The surface our binder covers is a patchwork of helices, strands and loops, with charged side chains scattered among hydrophobic ones. It belongs to a DD-transpeptidase from Caudoviricetes, possibly a single domain of that protein, and the binder is a nanobody.

Here is the target: MDLLSIERIKTAHPSIRAKLLKDYTDANNKLGKGARLRLAYVYRSPQEQDLLYNRRPKITNAKGWQSIHNYGFAFDIVLLYDNDGNGTFEEASYSQIKDFDKDGLADWKEVTDLLKSRGWECGADWKKFKDAPHFQIPNAKNWREYKALIDAGKTITDNGIIYPKI

And here is the starting nanobody: QVQLVESGGGLVQAGGSLRLSCAASGLDIGLYEMGWFRQAPGKEREFVAAIRLGGGTLYADSVKGRFTISRDNSKNTQYLQMNSLKPEDTAVYYCAAIPGPLTRSENFRDYWGQGTQVTVSS

Co-folded model of the target and the binder:
């Protein structure tokens, strides 16, 4: 398992951490030797979101607070590979066709099929503005609803992160 | 070429302090999440600390309250302040640069330093 991903899961909204850890573990176990699942993002602070928004060339239209990641209800995936067989996983890839374990099924599909089977909403399935690496809770509210909870003081604070109380 | 160089390791008595530095070249640490990992002889590498683009920090449970990660983007350097050191902290400490959403495909990989030895005597 990817060590950084285990720590990132601890930044998810408290209500989903146990499920995310289990589903991450199960999805990672679908991968063969030499491939590993990383959660590239789970929680993203509003400040980090603003940094991304202000970057050029532009990579997001969401300002701070305007992403479901800012509330701990989303995560992004990436696959890691140990191409030289030395037990370190240096290469990261968003390839949706790579089949490192040569089982006839793309590594990306093995992971995404499992995650969807567990009820996670996948950004690759959106009708508009597809986001293939992105996953989130099913039936996530609009970000404005979560922000309104925070503005009203209806929050949980854990390890310096403020979450909406749901 | 990307290079991460750790320094500041050494021998210290239990209860003592050390400050590790990791100087980067060939990449802008302001575009990366920066981290520290460690590996004791005969053990698996383990996570120690990370600092996000927005300044948020993560710590392993075993080091919380004793270690502080920081960065100085103007010097392209990150730091690990290690206080209240224990014999169990003895390891080679590795600096890592971890790709984020701003990292381009040709550099979309983890980068590692060569490590610095920290030895905590009882």
């Amino acid at each position: 398992m990817d060590l950084l991903s285990i720590e990132r899961i601890k930044t998810a909204h408290p209500s989903i951490r146990a499920k995310l850890l289990k589903d991450y573990t199960d999805a990672n176990n679908k991968l063969g030797k030499g491939a590993r699942l990383r959660l590239a993002y789970v929680y993203r602070s509003p400040q980090e979101q603003d940094l991304l928004y202000n970057r050029r060339p532009k990579i997001t239209n969401a300002k701070g607070w305007q992403s479901i990641h800012n509330y701990g209800f989303a995560f992004d995936i990436v696959l890691l590979y140990d191409n030289d067989g030395n037990g370190t996983f240096e290469e990261a890839s968003y390839s949706q066709i790579k089949d490192f374990d040569k089982d006839g099924l793309a590594d990306w599909k093995e992971v995404t099929d499992l995650l969807k089977s567990r009820g996670w909403e996948c950004g690759a399935d959106w009708k508009k503005f597809k986001d293939a690496p992105h996953f989130q809770i099913p039936n996530a509210k609009n970000w404005r609803e979560y922000k309104a909870l925070i503005d009203a003081g209806k929050t949980i604070t854990d390890n310096g992160i403020i979450y909406p109380k749901i | 070429q990307v290079q991460l160089v750790e320094s500041g390791g050494g021998l210290v008595q239990a209860g003592g302090s050390l400050r590790l530095s990791c100087a980067a070249s060939g990449l802008d640490i302001g575009l990366y999440e920066m981290g520290w990992f460690r590996q004791a002889p005969g053990k698996e590498r383990e996570f120690v600390a990370a600092i996000r683009l927005g300044g948020g920090t993560l710590y392993a449970d075993s080091v919380k309250g004793r270690f502080t990660i920081s960065r100085d983007n103007s010097k392209n350097t990150q730091y690990l302040q290690m206080n209240s050191l224990k014999p169990e902290d003895t390891a080679v400490y590795y600096c890592a640069a971890i790709p984020g959403p701003l990292t381009r495909s040709e550099n979309f990989r983890d980068y590692w330093g060569q490590g610095t030895q920290v030895t905590v005597s009882s």

Every structure and binding effect we discuss is a computational prediction, not a measurement. Numbering runs sequentially along each chain, with no antibody scheme, and all substitutions are in the binder.

## Glu33Asp

Under Glu33Asp, predicted affinity for the target goes up. Both acids at this CDR1 position form a salt bridge with target Arg8, but aspartate is one carbon shorter. The binder's Arg52 now settles against target Tyr41 and Glu48, despite coming near the like charge of Arg8, so the shorter acid may let its neighbours fit better. We carry Asp33 forward.

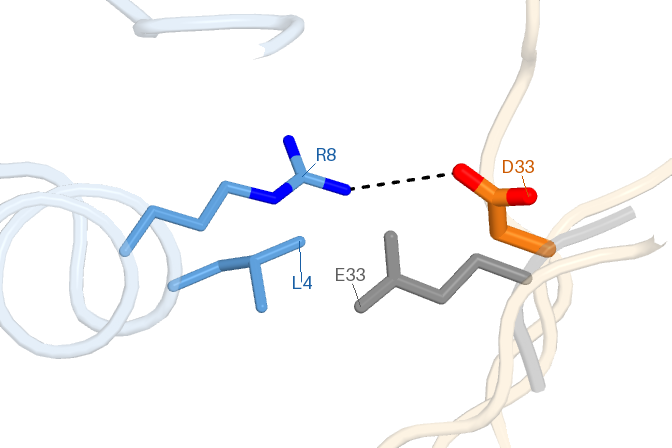
Glu33Asp beside target Leu4 and Arg8, with the old side chain gray, the new one orange and target residues blue. Each close-up shows one of several predicted models, with close polar atoms joined by dashes; the text goes by what most predictions agree on, which may be fewer bonds.

## Arg52Asn/Phe108Leu

Next we look at Arg52Asn/Phe108Leu, and the prediction is reduced binding. In CDR2, asparagine hydrogen-bonds to target Glu48 but gives up arginine's contacts with target Ala40 and Tyr41. In CDR3, leucine stays with target Ala92 but no longer reaches Val78 or Tyr94. Either loss could be responsible.

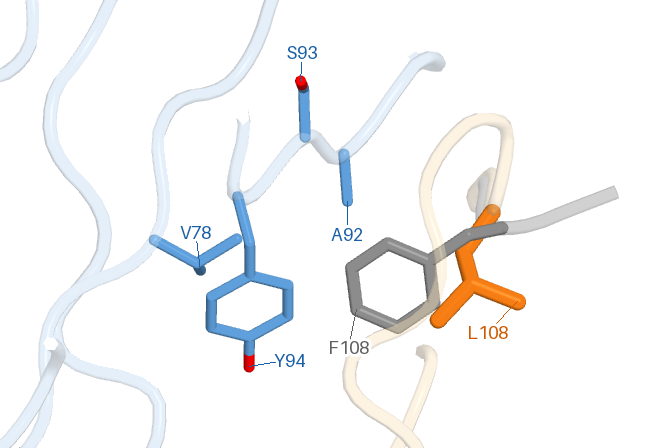
Phe108Leu with target Val78, Ala92, Ser93 and Tyr94.

## Arg109Leu/Asp110Gly

Arg109Leu/Asp110Gly is predicted to bind far more loosely than the best design so far. Leucine shifts from target Glu90 to Glu91, while glycine loses both the salt bridge to target Arg38 and the backbone hydrogen bond with Glu90. This stretch of CDR3 seems to be an anchor, though we cannot divide the cost between the substitutions.

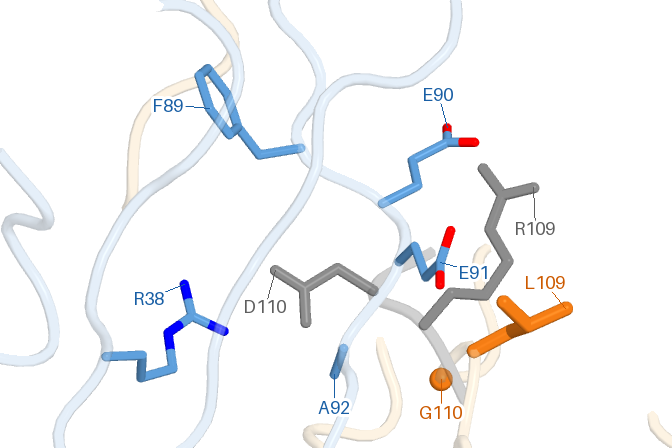
Arg109Leu/Asp110Gly near target Arg38, Glu90 and Glu91.

## Gly56His

The Gly56His variant is modelled as a much worse binder. Where this CDR2 glycine made no lasting contact, histidine touches target Ile161 and hydrogen-bonds to the backbone of target Asn159. But binder Leu58 leaves target Arg8, and binder Asp61 loses its salt bridge to target Lys10. Making room for the ring may displace this edge of the nanobody.

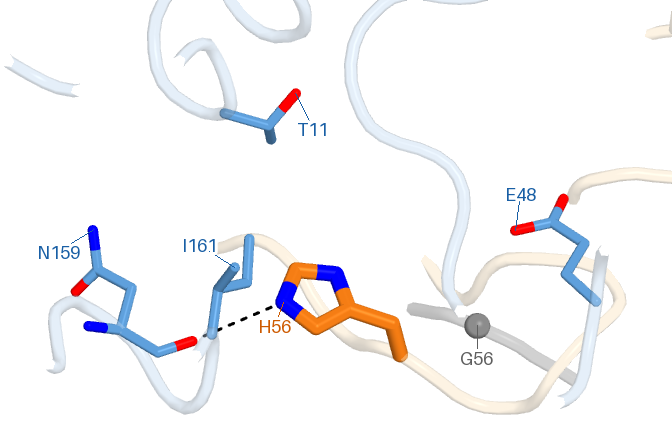
Gly56His with target Thr11, Glu48, Asn159 and Ile161.

## Asp33Tyr

Given Asp33Tyr, we expect binding to fall far short of the best design so far. The complex cannot be placed reliably, so the new contacts are unknown. Plausibly, a bulky neutral ring is a poor replacement for the small acid that paired with target Arg8.

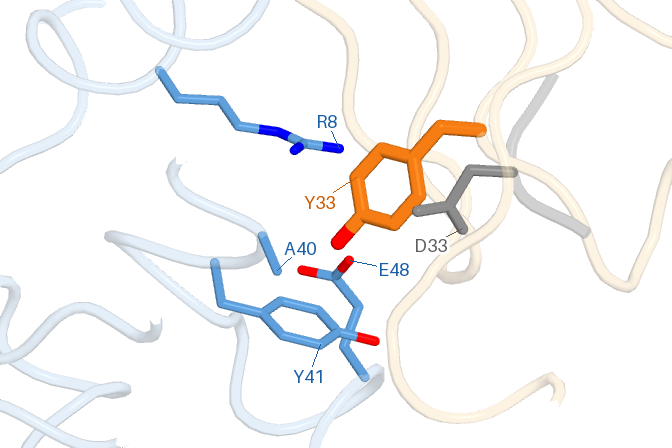
Asp33Tyr with target Arg8, Ala40, Tyr41 and Glu48.

## Phe108His/Asp110Gln

For Phe108His/Asp110Gln, predicted binding improves. Histidine keeps the backbone hydrogen bond with target Ala92, though phenylalanine's hydrophobic contacts go. Glutamine trades the salt bridge with target Arg38 for a hydrogen bond, holds on to target Glu90, and reaches the backbone of target Thr88, which the binder's Trp112 now engages too. That wider network may outweigh the lost packing, but neither substitution is tested alone. Both are carried forward.

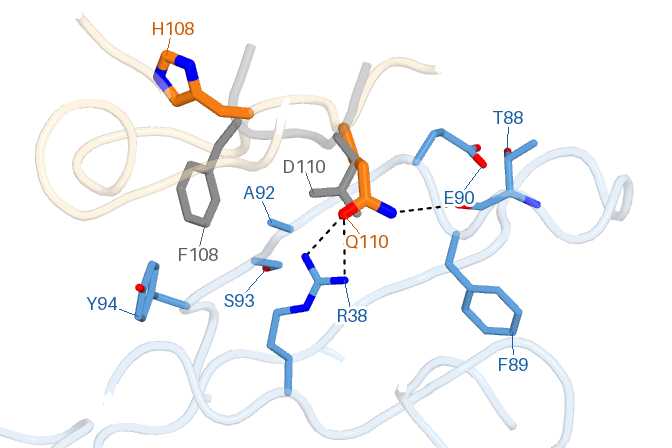
Phe108His/Asp110Gln with target Arg38, Thr88, Glu90, Ala92 and Tyr94.

## Arg104Tyr

With Arg104Tyr, computed affinity goes down. This CDR3 arginine lies against target Tyr94 and forms a salt bridge with target Asp131; tyrosine gives up both and touches target Ile59 instead. Binder Gln110 also loses its bond to target Thr88. One new hydrophobic contact apparently cannot replace the charge pair.

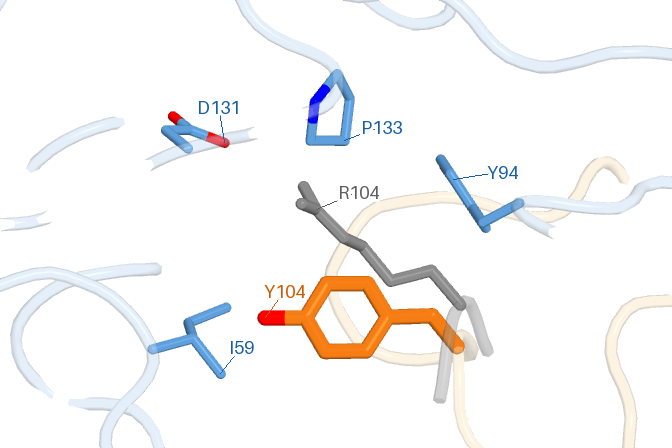
Arg104Tyr with target Ile59, Tyr94, Asp131 and Pro133.

## Gly54Pro/Pro99Leu

Turning to Gly54Pro/Pro99Leu, the prediction is sharply reduced binding. Both add contact: Pro54 in CDR2 rests on target Leu51, and Leu99 in CDR3 reaches target Val78 as well as Ala92. Yet binder Lys64 and Gln110 lose hydrogen bonds to target Asn159 and Thr88, respectively. Adding or removing a proline changes the shapes a loop can take, so either substitution might strain the fit.

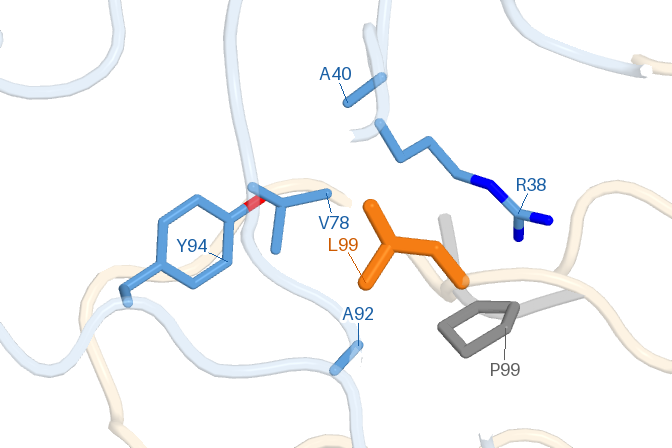
Pro99Leu with target Arg38, Ala40, Val78, Ala92 and Tyr94.

## Thr103Val

Thr103Val is about level with the best design so far in predicted binding. It swaps a hydroxyl for a methyl in CDR3, and neither residue makes a persistent contact with the target. We keep threonine.

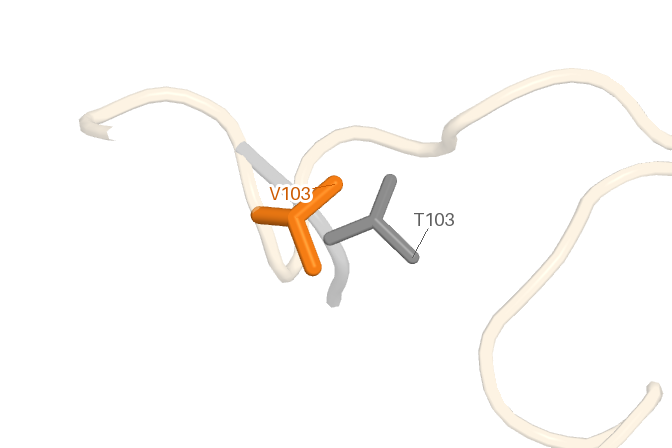
Thr103Val, with no target residue near enough to draw.

## Arg104Tyr/Arg109Thr

The Arg104Tyr/Arg109Thr variant is predicted to be a much poorer binder. Tyrosine stays against target Tyr94 this time, but the bridge to target Asp131 is gone, and threonine only grazes target Glu90. The hydrogen bonds to target Asn159 and Thr88 also drop out. Since Arg104Tyr alone costs less, losing the long, positive Arg109 beside that glutamate probably adds to the damage.

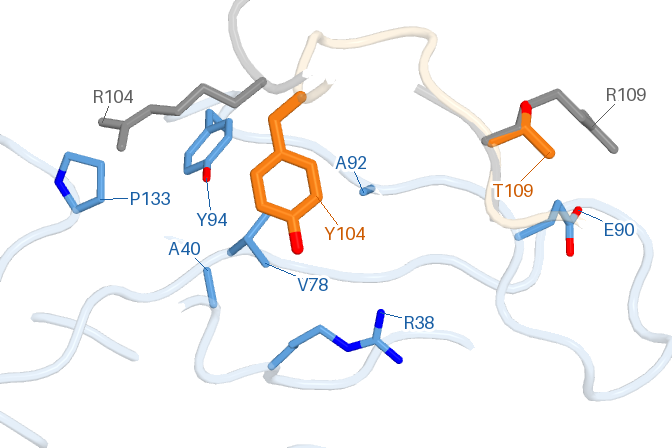
Arg104Tyr/Arg109Thr with target residues including Glu90, Tyr94 and Pro133.

## Gln110Lys

Given Gln110Lys, the variant is expected to bind far less well than the best design so far. Lysine keeps the contacts with target Glu90 but loses the hydrogen bonds to target Arg38 and Thr88. It also puts a positive charge next to Arg38, so repulsion is a likely contributor.

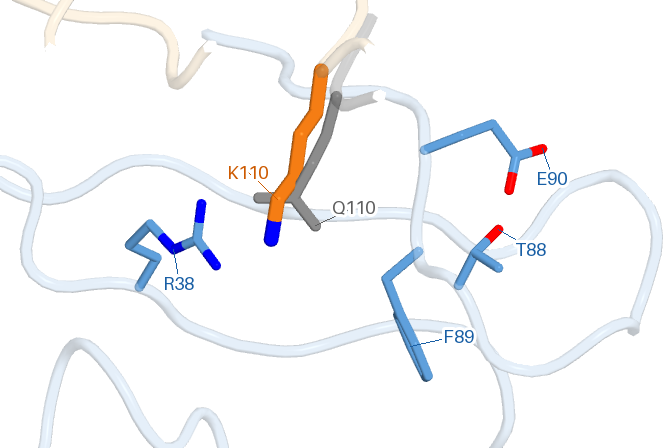
Gln110Lys with target Arg38, Thr88, Phe89 and Glu90.

## Arg104Asp

For Arg104Asp, modelled binding deteriorates. Aspartate is short, shares the charge of target Asp131, and holds no contact with the target. A new backbone hydrogen bond from binder Leu102 to target Arg55 does not seem to compensate. As with tyrosine, the salt bridge goes, and so does the bond between binder Gln110 and target Thr88.

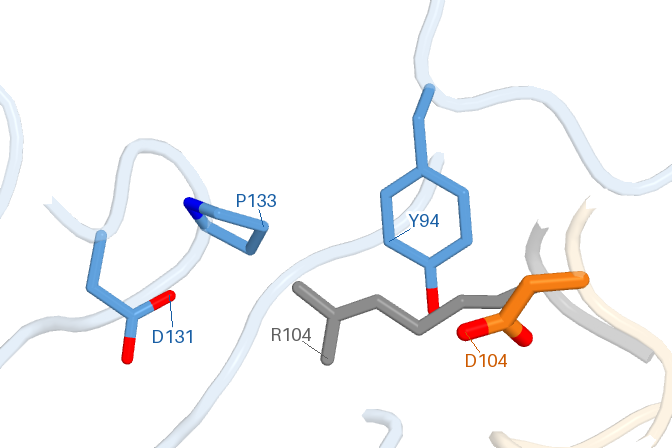
Arg104Asp with target Tyr94, Asp131 and Pro133.

## Leu53Phe

Under Leu53Phe, predicted affinity rises. In the best design so far, this CDR2 leucine has no stable contact, whereas phenylalanine lies against Glu48 and Leu52 on a target helix. The larger ring presumably spans a gap and buries nonpolar surface, with no contacts lost elsewhere. We carry Phe53 forward.

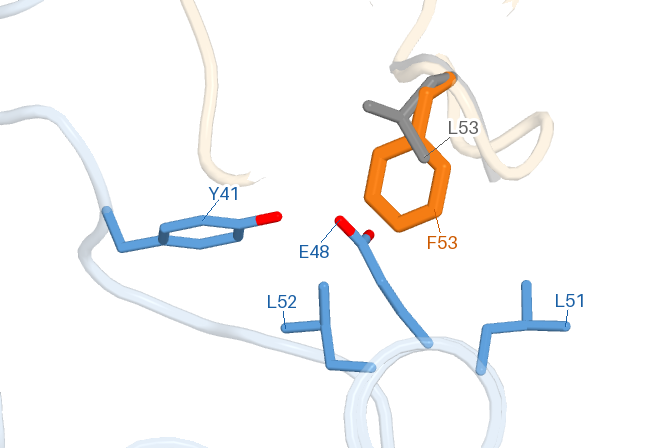
Leu53Phe with target Tyr41, Glu48, Leu51 and Leu52.

## Arg52Ser

We come to Arg52Ser, where the prediction is reduced binding. Like asparagine earlier, serine hydrogen-bonds to target Glu48 but loses target Tyr41 and the backbone of Ala40. Binder Gly56 and Leu102 pick up contacts, evidently not enough. Arginine's reach seems worth the discomfort of sitting near target Arg8.

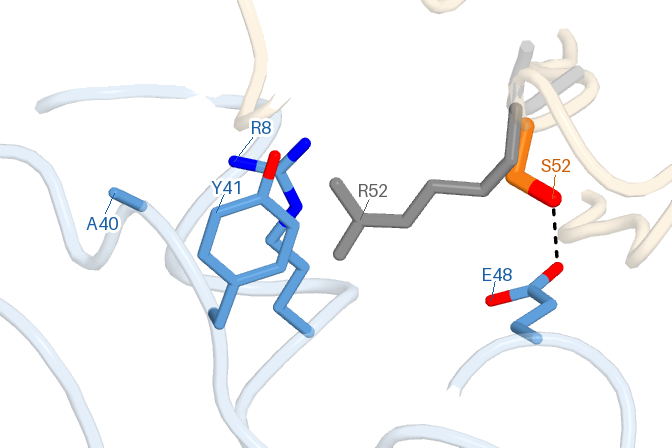
Arg52Ser with target Arg8, Ala40, Tyr41 and Glu48.

## Ile98Leu

Ile98Leu is predicted to bind more loosely than the best design so far. Both isomers touch target Leu4 from CDR3, so the contacts do not explain the difference. Isoleucine's branching close to the backbone may suit the loop better.

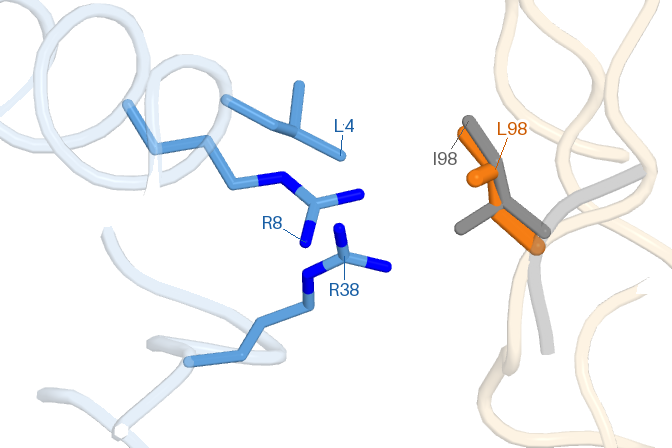
Ile98Leu with target Leu4, Arg8 and Arg38.

## Leu31Pro

The Leu31Pro variant is modelled as about as good a binder as the best design so far. This CDR1 leucine only brushes target Arg55, so there seems little to lose when proline lets go of it. We keep leucine.

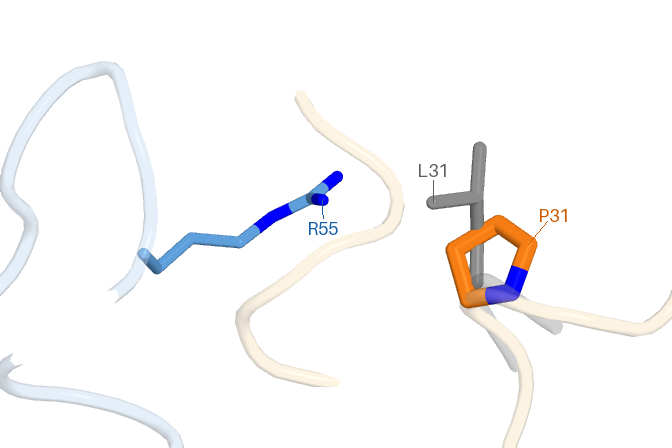
Leu31Pro near target Arg55.

## Phe53Gly

Given Phe53Gly, we expect binding to fall well below the best design so far. Removing the side chain erases the contacts with target Glu48 and Leu52, and binder Arg104 also slips off target Tyr94. From glycine through leucine to phenylalanine, the predictions suggest that bulk matters here.

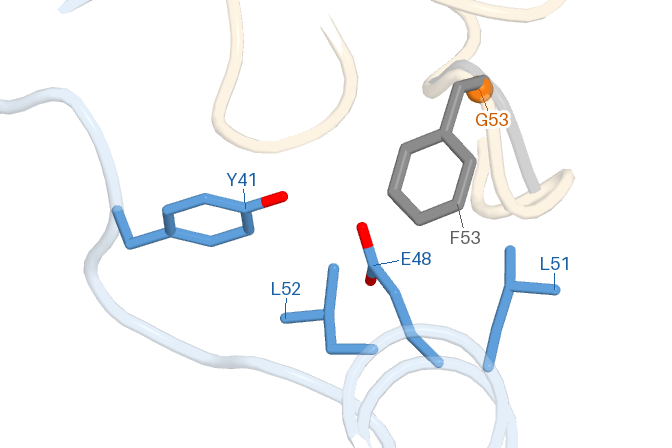
Phe53Gly with target Tyr41, Glu48, Leu51 and Leu52.

## Thr103Val/Ser105Trp

For Thr103Val/Ser105Trp, computed binding weakens. Neither original CDR3 residue holds a contact, and the replacements merely skim the target, valine at Arg55 and tryptophan at Ile97. Thr103Val alone was neutral in an earlier design, which points to the bulky tryptophan, though the contacts offer no clear reason.

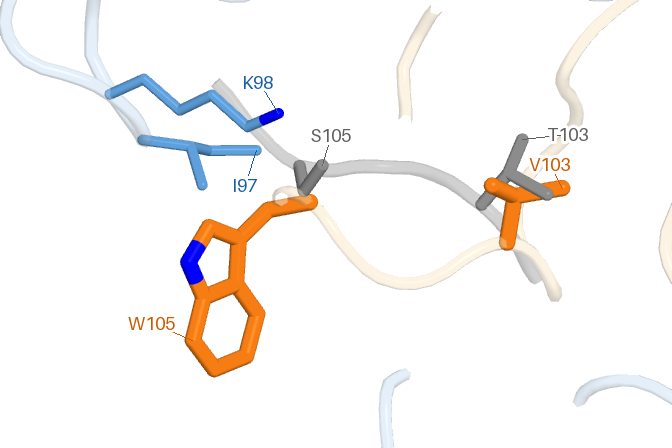
Thr103Val/Ser105Trp with target Ile97 and Lys98.

## What this target wants

The best design overall is Glu33Asp/Leu53Phe/Phe108His/Asp110Gln, with a confidently modelled interface and much better predicted binding than the start.

Its sequence is: QVQLVESGGGLVQAGGSLRLSCAASGLDIGLYDMGWFRQAPGKEREFVAAIRFGGGTLYADSVKGRFTISRDNSKNTQYLQMNSLKPEDTAVYYCAAIPGPLTRSENHRQYWGQGTQVTVSS

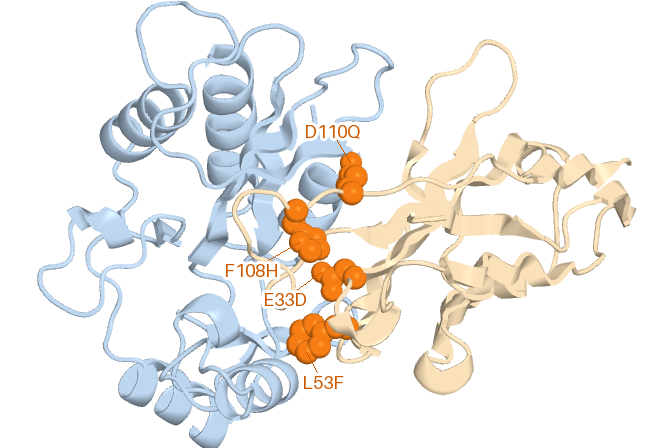
The final complex, target pale blue and binder pale orange, with side chains that differ from the start as orange spheres.

The predictions favor a short acid at binder position 33 facing target Arg8, and an aromatic ring at 53 against the target's Glu48 and Leu52. They favor long, positive arginines at 52, reaching target Tyr41 and Glu48, at 104, pairing with target Asp131, and probably at 109, beside target Glu90. At 98, isoleucine is preferred to leucine against target Leu4.

They also favor CDR3 hydrogen-bonding along the target backbone from Thr88 to Ala92, with His108 and Gln110 as the best pair tried and the neutral amide serving target Arg38. Binder positions 31 and 103 look tolerant, on one replacement each.

The predictions argue against a positive charge at 110, a bulky ring at 33, 56 or probably 105, stripping the side chain from 53, and changing Gly54 and Pro99 together. On this surface, a new contact tends to be favored when the surrounding ones survive it.